Biochemist: The target is a DUF4286 domain-containing protein from Flavobacteriales: MKYGQIFSYRLEFNSKEEYMEKWVKPYAEPIAKVSGLISKVWMSNHEDLYSSFYLWETKEDLDNFMNSPIVAELAQLPFVKDLNIVSIPVVNEASEITRGI

The starting antibody Fv, numbered sequentially along each chain, is: VH: QVQLVQSGAEVKKPGASVKVSCRASGYTSDWYAASWVRQAPGQGLEWMGWIVPYNGFTDYSQKLQGRVTMTTDTSTNTVYMELRTLQSDDTAVYYCARPQVSDGNELDVDYMDVWGQGTTVTVSS VL: DVVMTQSPLSLPVTLGQPASISCRSSQSLLSLLGKNYLNWFQQGPGQSPRRLIYKASNRDSGVPDRFSGSGSGTDFTLKISRVEAEDVGVYYCMQDVKARLTFGGGTKVEIK

In silico complex, binder last:
Amino acid sequence: MKYGQIFSYRLEFNSKEEYMEKWVKPYAEPIAKVSGLISKVWMSNHEDLYSSFYLWETKEDLDNFMNSPIVAELAQLPFVKDLNIVSIPVVNEASEITRGI
Amino acid sequence: QVQLVQSGAEVKKPGASVKVSCRASGYTSDWYAASWVRQAPGQGLEWMGWIVPYNGFTDYSQKLQGRVTMTTDTSTNTVYMELRTLQSDDTAVYYCARPQVSDGNELDVDYMDVWGQGTTVTVSS
Amino acid sequence: DVVMTQSPLSLPVTLGQPASISCRSSQSLLSLLGKNYLNWFQQGPGQSPRRLIYKASNRDSGVPDRFSGSGSGTDFTLKISRVEAEDVGVYYCMQDVKARLTFGGGTKVEIK
């Protein structure tokens, strides 16, 4: 069963350049290699709204990621606050209609 | 359990530099940030800065900007704090501290959960 | 930087009596998710600091339940319901709402 996952957080950055350097550059390639990740969408207005949507092949893949060194580090970064994570099963039929899977 | 073990006490002259090490031992395969805090004799705690070992990013207190450098050696799970151009008022105990991820149910950042034993640095002429 | 102000600076107490320490911040420590980024530390004589309370009111593992934290926004209180001999030391508040951490000036708790 596919799972959707939403990370919401506050990042203490002063620019889009800092977001790219301290957030995207260190973590995008390692996250891209995580087993069972179908896709990740990075969302930000580069001010006060930061979020990411992950699409996972299975709940086990999502759980393995949640217990990974990557997530452990993200949770401890000094510039990351209010990290909130929601994981919900994908509604396959509806999502196929709208090309979400 | 994570333990932070710091290098030994140092005596320095004004104008010199000091480099203090902090090594994590125990189950520490996770990447994490580290902070340095100092305490002059009879004084309170003063935050000096932090380093993210994975990528080496740092931020320092405004007071110490330009005199402090923090580095990491991921192969030995060690972080370093170097303070340059020492003055007598830099005499202090220097602590390293690291956050620890709280239980497995929520991802909360818990800064300065684990502290090193402290390193006494004495600056005297 | 966020300025943290503690009071009192010195707190002589009688064993078995309650103690209360105040901490105020120059900016709100309350996040949009309702978390208060305020920590309390205890430092015994000659020892490294030890965290007692995180997120304003959560006791760390192994911290006796005679310690409690309260408050929100800019005003916070650490209470010791019955002071014991081992509670002697200096108590610090610290904010981690910002990446640049700042401590209060400390409150020295001593017997009598």

Structural biologist: Every structure and binding effect here is predicted, not measured.

Biochemist: Heavy-chain Tyr54 touches target Pro26 and Glu73, Leu107 meets Met66, Ala75, Leu83 and Ile85, and Tyr111 meets Gln76 and Pro78. Before I order p.Tyr54Trp + p.Leu107Tyr + p.Tyr111Ser, does it hurt binding?

Structural biologist: No, it's predicted to be essentially neutral. Trp54 hydrogen-bonds to target Glu73, Tyr107 trades Ala75 for Val71, and Ser111 loses contact. Gains may offset losses; the starting sequence remains the working design.

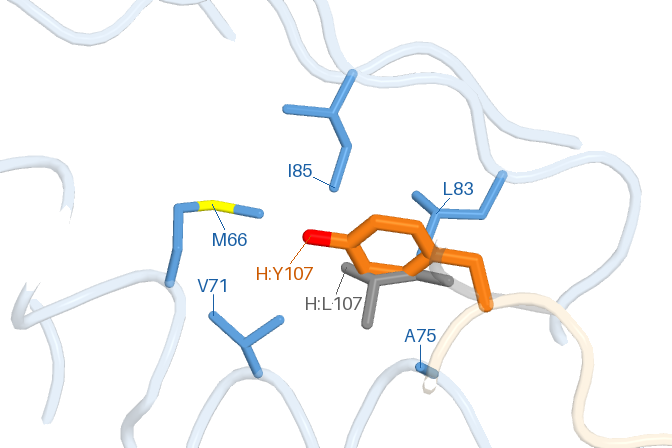
Heavy-chain p.Leu107Tyr, old side chain gray and new orange, with target Met66, Val71, Ala75, Leu83 and Ile85 in blue. The close-ups each come from a single predicted structure, whose polar contacts are dashed; the discussion ignores those that don't recur across predictions.

Biochemist: Heavy-chain Ala33 grazes target Gln76 and Pro78, and Asn55 grazes Pro26 and Tyr27; light-chain Tyr37 contacts Lys81 and hydrogen-bonds to Asp82. What does heavy-chain p.Ala33Asp + p.Asn55Phe with light-chain p.Tyr37Arg do?

Structural biologist: It greatly loosens the predicted interaction. No reliable complex emerges, so the cause is unclear.

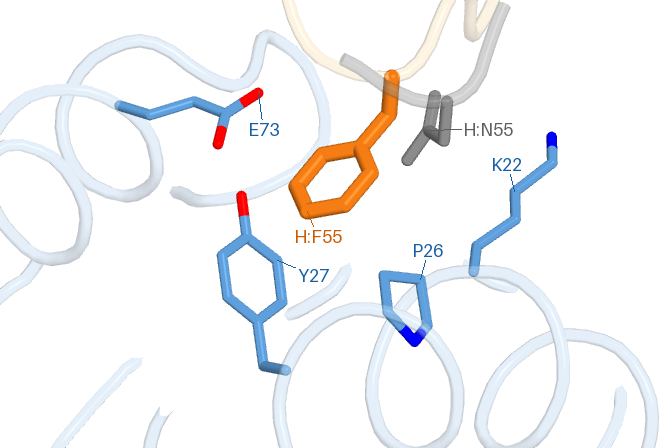
Heavy-chain p.Asn55Phe with target Lys22, Pro26, Tyr27 and Glu73.

Biochemist: Heavy-chain Ala33 skims target Gln76 and Pro78, while Tyr54 hydrogen-bonds to Pro26's backbone. Is p.Ala33Tyr + p.Tyr54Val likely to strengthen binding?

Structural biologist: No, the prediction is neutral. Tyr33 rests against target Gln76 and Pro78, perhaps compensating as Val54 gives up that bond and meets Tyr27. Neither is kept.

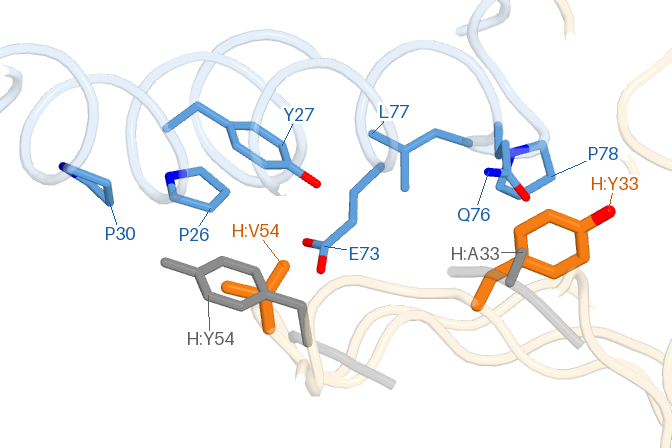
Heavy-chain p.Ala33Tyr + p.Tyr54Val with target Pro26, Tyr27, Glu73, Gln76 and Pro78.

Biochemist: Heavy-chain Asp30 brushes target Pro69, while Tyr32 and Tyr111 touch Gln76. Does p.Asp30Met + p.Tyr32Ser + p.Tyr111Met affect binding?

Structural biologist: Not in the model, so the working design stays. Ser32 still reaches target Gln76, but neither methionine makes steady contact. Tyr111's hydrogen bond to Gln76 seems dispensable.

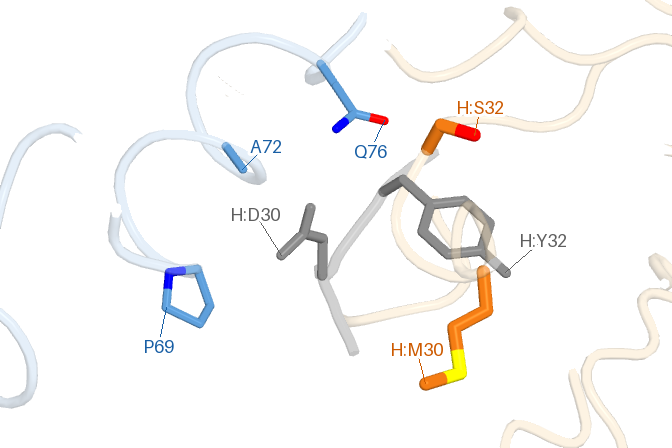
Heavy-chain p.Asp30Met + p.Tyr32Ser with target Pro69, Ala72 and Gln76.

Biochemist: Heavy-chain Ala33 and Tyr111 border target Gln76 and Pro78, and Asn55 hardly reaches Pro26 and Tyr27. Does p.Ala33Tyr + p.Asn55His + p.Tyr111Leu undermine the working design?

Structural biologist: No, predicted binding improves, and all three carry forward. His55 lies against target Pro26 and Tyr27 and hydrogen-bonds to Glu73 and Pro26's backbone. Tyr33 and Leu111 both contact Pro78 and Gln76. Histidine's polar ring plausibly suits its mixed surroundings, though no substitution is isolated.

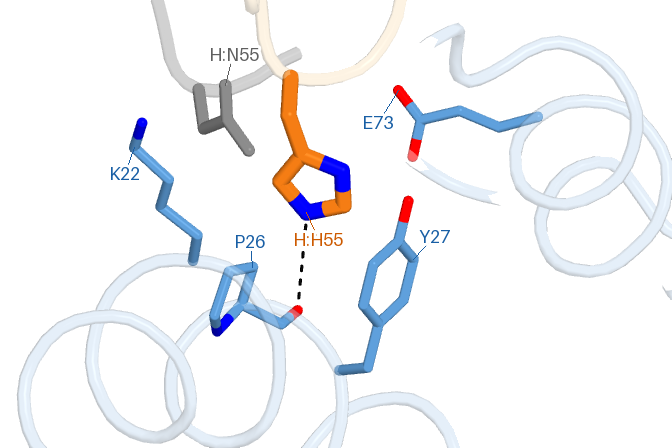
Heavy-chain p.Asn55His with target Lys22, Pro26, Tyr27 and Glu73.

Biochemist: Heavy-chain Trp31 touches target Ala72, and His55 has those contacts. Would p.Trp31Arg + p.His55Asn be a step backward?

Structural biologist: Yes, predicted binding worsens. Arg31 forms a salt bridge with target Glu73, but Asn55 retains only Pro26. The charge pair apparently cannot replace the lost ring contacts.

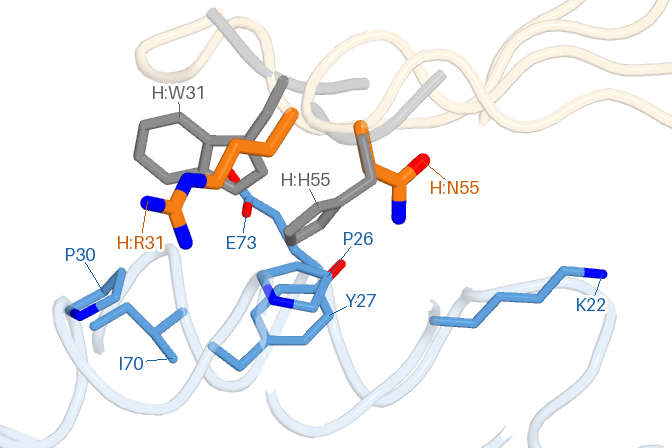
Heavy-chain p.Trp31Arg + p.His55Asn, the old binder overlaid on the new pose, with target Pro26, Tyr27 and Glu73.

Biochemist: Heavy-chain Tyr33 meets target Gln76 and Pro78; light-chain Lys98 touches Glu12. Does heavy-chain p.Tyr33His with light-chain p.Lys98Phe hurt?

Structural biologist: Yes, modelled binding suffers. His33 keeps target Gln76 but loses Pro78, and Phe98 meets Glu12 without a complementary charge. Either could be responsible.

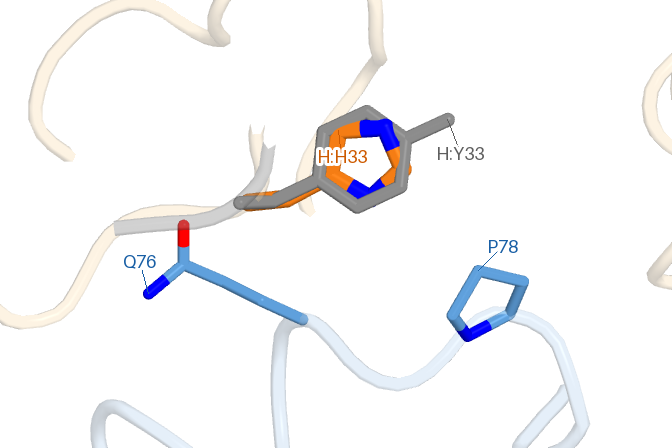
Heavy-chain p.Tyr33His with target Gln76 and Pro78.

Biochemist: Light-chain Leu33 touches target Asp82, and heavy-chain Tyr33 covers Pro78. Say what heavy-chain p.Tyr33Trp with light-chain p.Leu33Lys does.

Structural biologist: It loosens the predicted interaction. Lys33 hydrogen-bonds to target Asp82's backbone, but Trp33 touches only Gln76. The larger ring may fit poorly against Pro78.

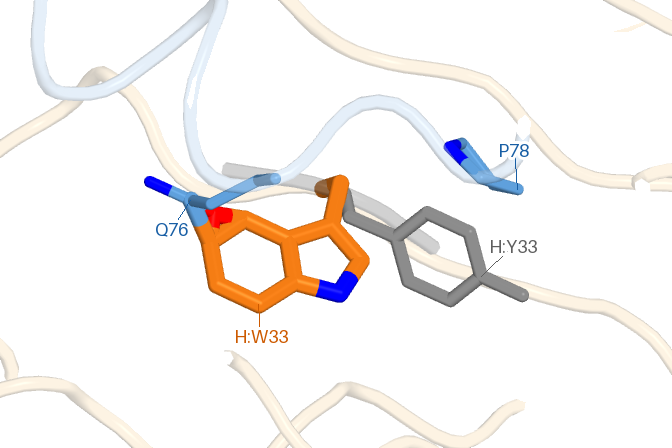
Heavy-chain p.Tyr33Trp with target Gln76 and Pro78.

Biochemist: Besides those two positions, light-chain Val97 grazes target Glu12 and Lys81. Is heavy-chain p.Tyr33Arg with light-chain p.Leu33Thr + p.Val97Phe likely to strengthen binding?

Structural biologist: No, it's predicted to weaken it sharply. Yet Arg33 contacts target Gln76 and Pro78, Thr33 hydrogen-bonds to Asp82, and Phe97 meets Arg10. Heavy-chain Tyr54 loses Glu73, but the contacts hardly explain such a drop.

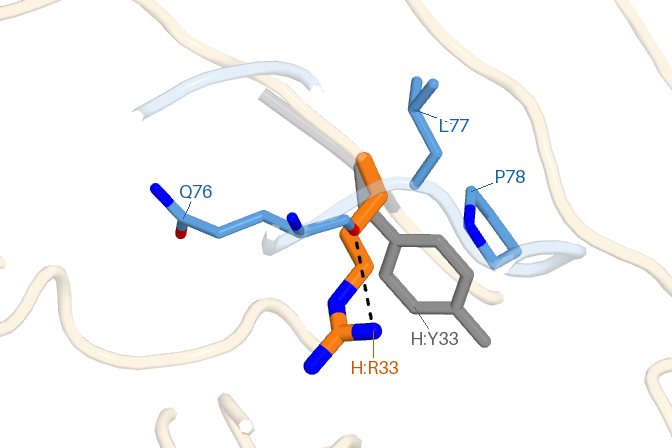
Heavy-chain p.Tyr33Arg, the old binder overlaid on the new pose, with target Gln76, Leu77 and Pro78.

Biochemist: Heavy-chain Val52 touches target Glu73 and Leu77; light-chain Asp60 has no steady partner. Does heavy-chain p.Val52Thr with light-chain p.Asp60Ala affect binding?

Structural biologist: It seems to: predicted binding improves, and both are kept. Thr52 contacts target Leu77 and Pro78, Ala60 stays uninvolved, and heavy-chain His55 loses its bond to Pro26. Threonine adds polarity while preserving valine's shape, but the contacts give no clear explanation.

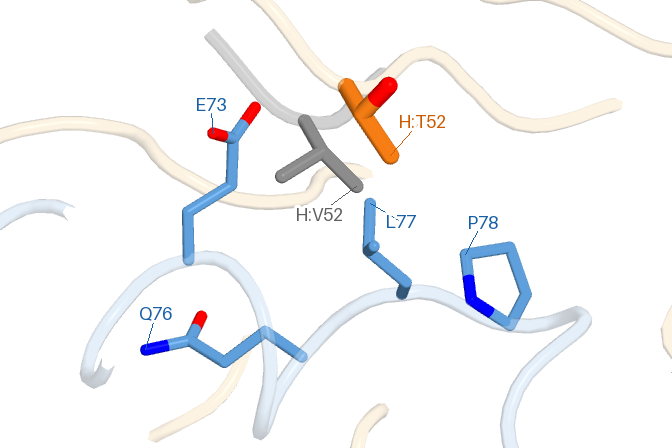
Heavy-chain p.Val52Thr with target Glu73, Gln76, Leu77 and Pro78.

Biochemist: Heavy-chain Ser102 makes no steady contact, and Leu111 sits against target Gln76 and Pro78. Does p.Ser102Val + p.Leu111Asn undermine the working design?

Structural biologist: Yes, severely, by prediction. Val102 finds no partner, and Asn111 merely brushes target Lys81. Lost nonpolar contact may matter, although serine and methionine lost contact here harmlessly in earlier combinations.

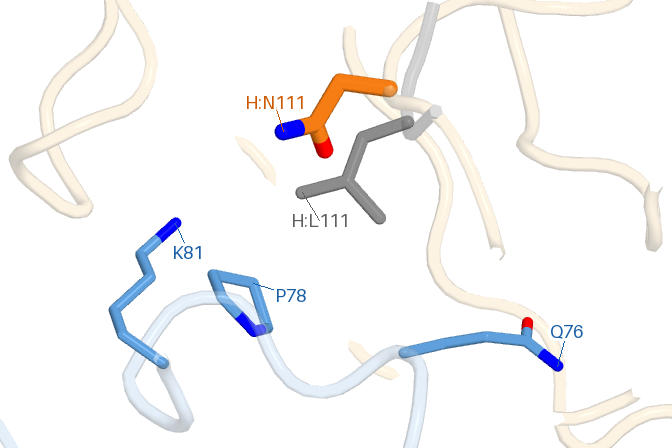
Heavy-chain p.Leu111Asn with target Gln76, Pro78 and Lys81.

Biochemist: Heavy-chain Trp50 covers target Pro78 and Phe79; light-chain Asp96's backbone hydrogen-bonds to Lys81. Would heavy-chain p.Trp50Val with light-chain p.Asp96Gln be a setback?

Structural biologist: Yes, a large predicted one, with no dependable binding arrangement. Valine probably cannot replace tryptophan's broad surface, though the light-chain substitution may contribute.

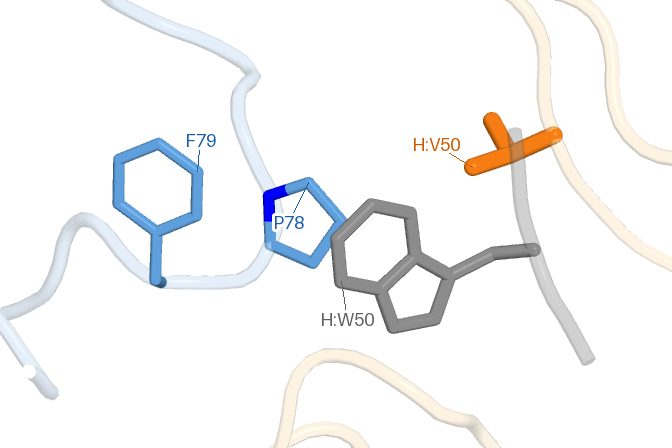
Heavy-chain p.Trp50Val with target Pro78 and Phe79.

Biochemist: Heavy-chain Tyr32 now spans target Pro69, Ala72, Glu73 and Gln76, and Tyr33 touches Pro78. Before I order p.Tyr32Phe + p.Tyr33Ala, does it hurt?

Structural biologist: Yes, computed binding suffers. Phe32 only skims target Gln76, Ala33 contacts Gln76 instead of Pro78, and heavy-chain Phe57 loses Lys22 and Phe79. The tyrosines may together help seat the neighboring loops.

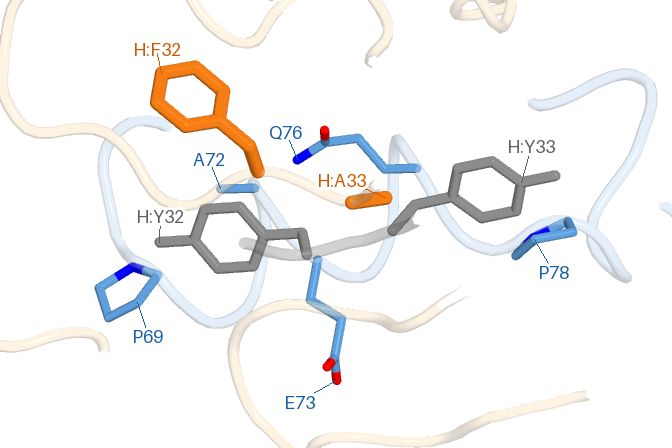
Heavy-chain p.Tyr32Phe + p.Tyr33Ala with target Pro69, Ala72, Glu73, Gln76 and Pro78.

Biochemist: Heavy-chain Tyr54 touches target Glu73, and light-chain Lys98 touches Glu12. What does heavy-chain p.Tyr54Val with light-chain p.Lys98Arg do?

Structural biologist: It tightens the predicted interaction, and both join the working design. Each keeps its partner, although Arg98 approaches the like-charged target Arg10. Light-chain Tyr37 regains close contact with Asp82, and light-chain Val97 its backbone bond to Arg10, so better light-chain seating may be the reason.

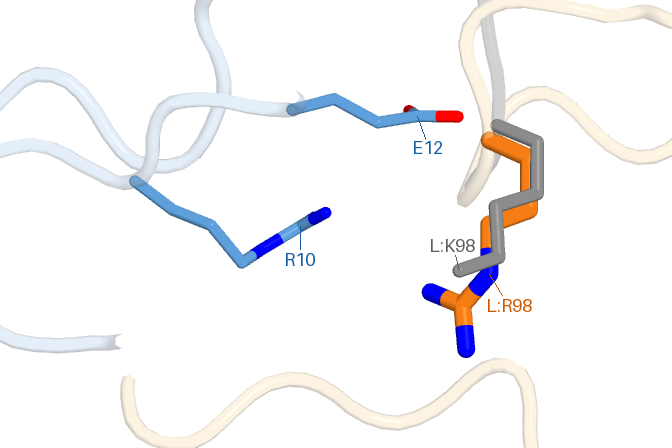
Light-chain p.Lys98Arg with target Arg10 and Glu12.

Biochemist: Heavy-chain Thr52 meets target Leu77 and Pro78, and light-chain Arg98 lies by Glu12 and Arg10. Is heavy-chain p.Thr52Val with light-chain p.Arg98Tyr likely to strengthen binding?

Structural biologist: No, the model weakens. Val52 keeps both partners and Tyr98 keeps target Glu12, but heavy-chain Val54 loses Glu73 and heavy-chain Leu111 loses Gln76. As with phenylalanine, removing the positive charge near Glu12 may cost something, though neither case isolates it.

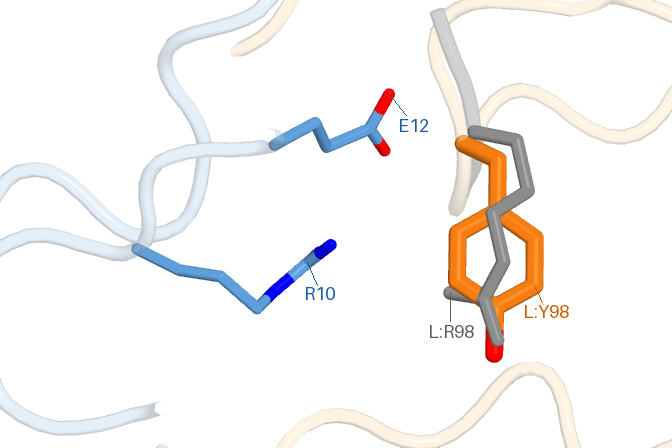
Light-chain p.Arg98Tyr with target Arg10 and Glu12.

Biochemist: Which design comes out best?

Structural biologist: The one carrying heavy-chain p.Ala33Tyr + p.Val52Thr + p.Tyr54Val + p.Asn55His + p.Tyr111Leu and light-chain p.Asp60Ala + p.Lys98Arg. It has a confidently modelled interface and is predicted to bind far better than the start: VH: QVQLVQSGAEVKKPGASVKVSCRASGYTSDWYYASWVRQAPGQGLEWMGWITPVHGFTDYSQKLQGRVTMTTDTSTNTVYMELRTLQSDDTAVYYCARPQVSDGNELDVDLMDVWGQGTTVTVSS VL: DVVMTQSPLSLPVTLGQPASISCRSSQSLLSLLGKNYLNWFQQGPGQSPRRLIYKASNRASGVPDRFSGSGSGTDFTLKISRVEAEDVGVYYCMQDVRARLTFGGGTKVEIK

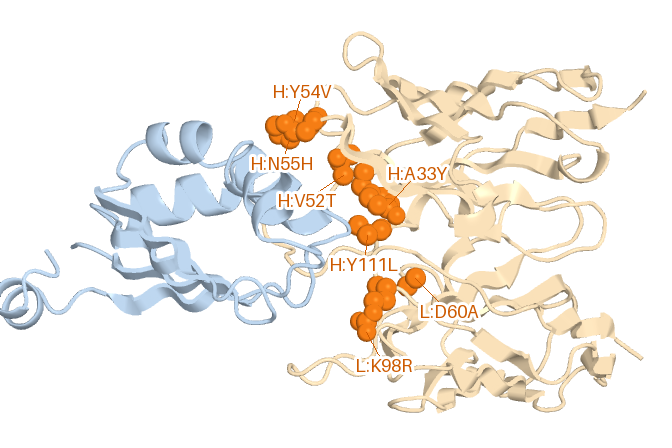
The final complex, target pale blue and binder pale orange, with substituted side chains as orange spheres.

Biochemist: What does this target want from a binder?

Structural biologist: The predictions favor aromatic and nonpolar cover over target Gln76 through Phe79, from heavy-chain Tyr32, Tyr33, Trp50, Phe57 and Leu111, with compact Thr52 alongside. They favor heavy-chain His55's ring against target Pro26 and Tyr27, and a hydrophobic heavy-chain residue 107 against Met66 and Ile85; heavy-chain position 54 is more forgiving. The light chain serves the charged edge, with Ser31 and Tyr37 hydrogen-bonding to target Asp82 and a positive residue 98 beside Glu12.

They disfavor replacing heavy-chain Tyr33, shrinking Trp50, putting asparagine at heavy-chain 55 or 111, and aromatics at light-chain 98. Those substitutions all came in combinations, so individual blame is uncertain, and an added hydrogen bond or salt bridge does not guarantee better predicted binding.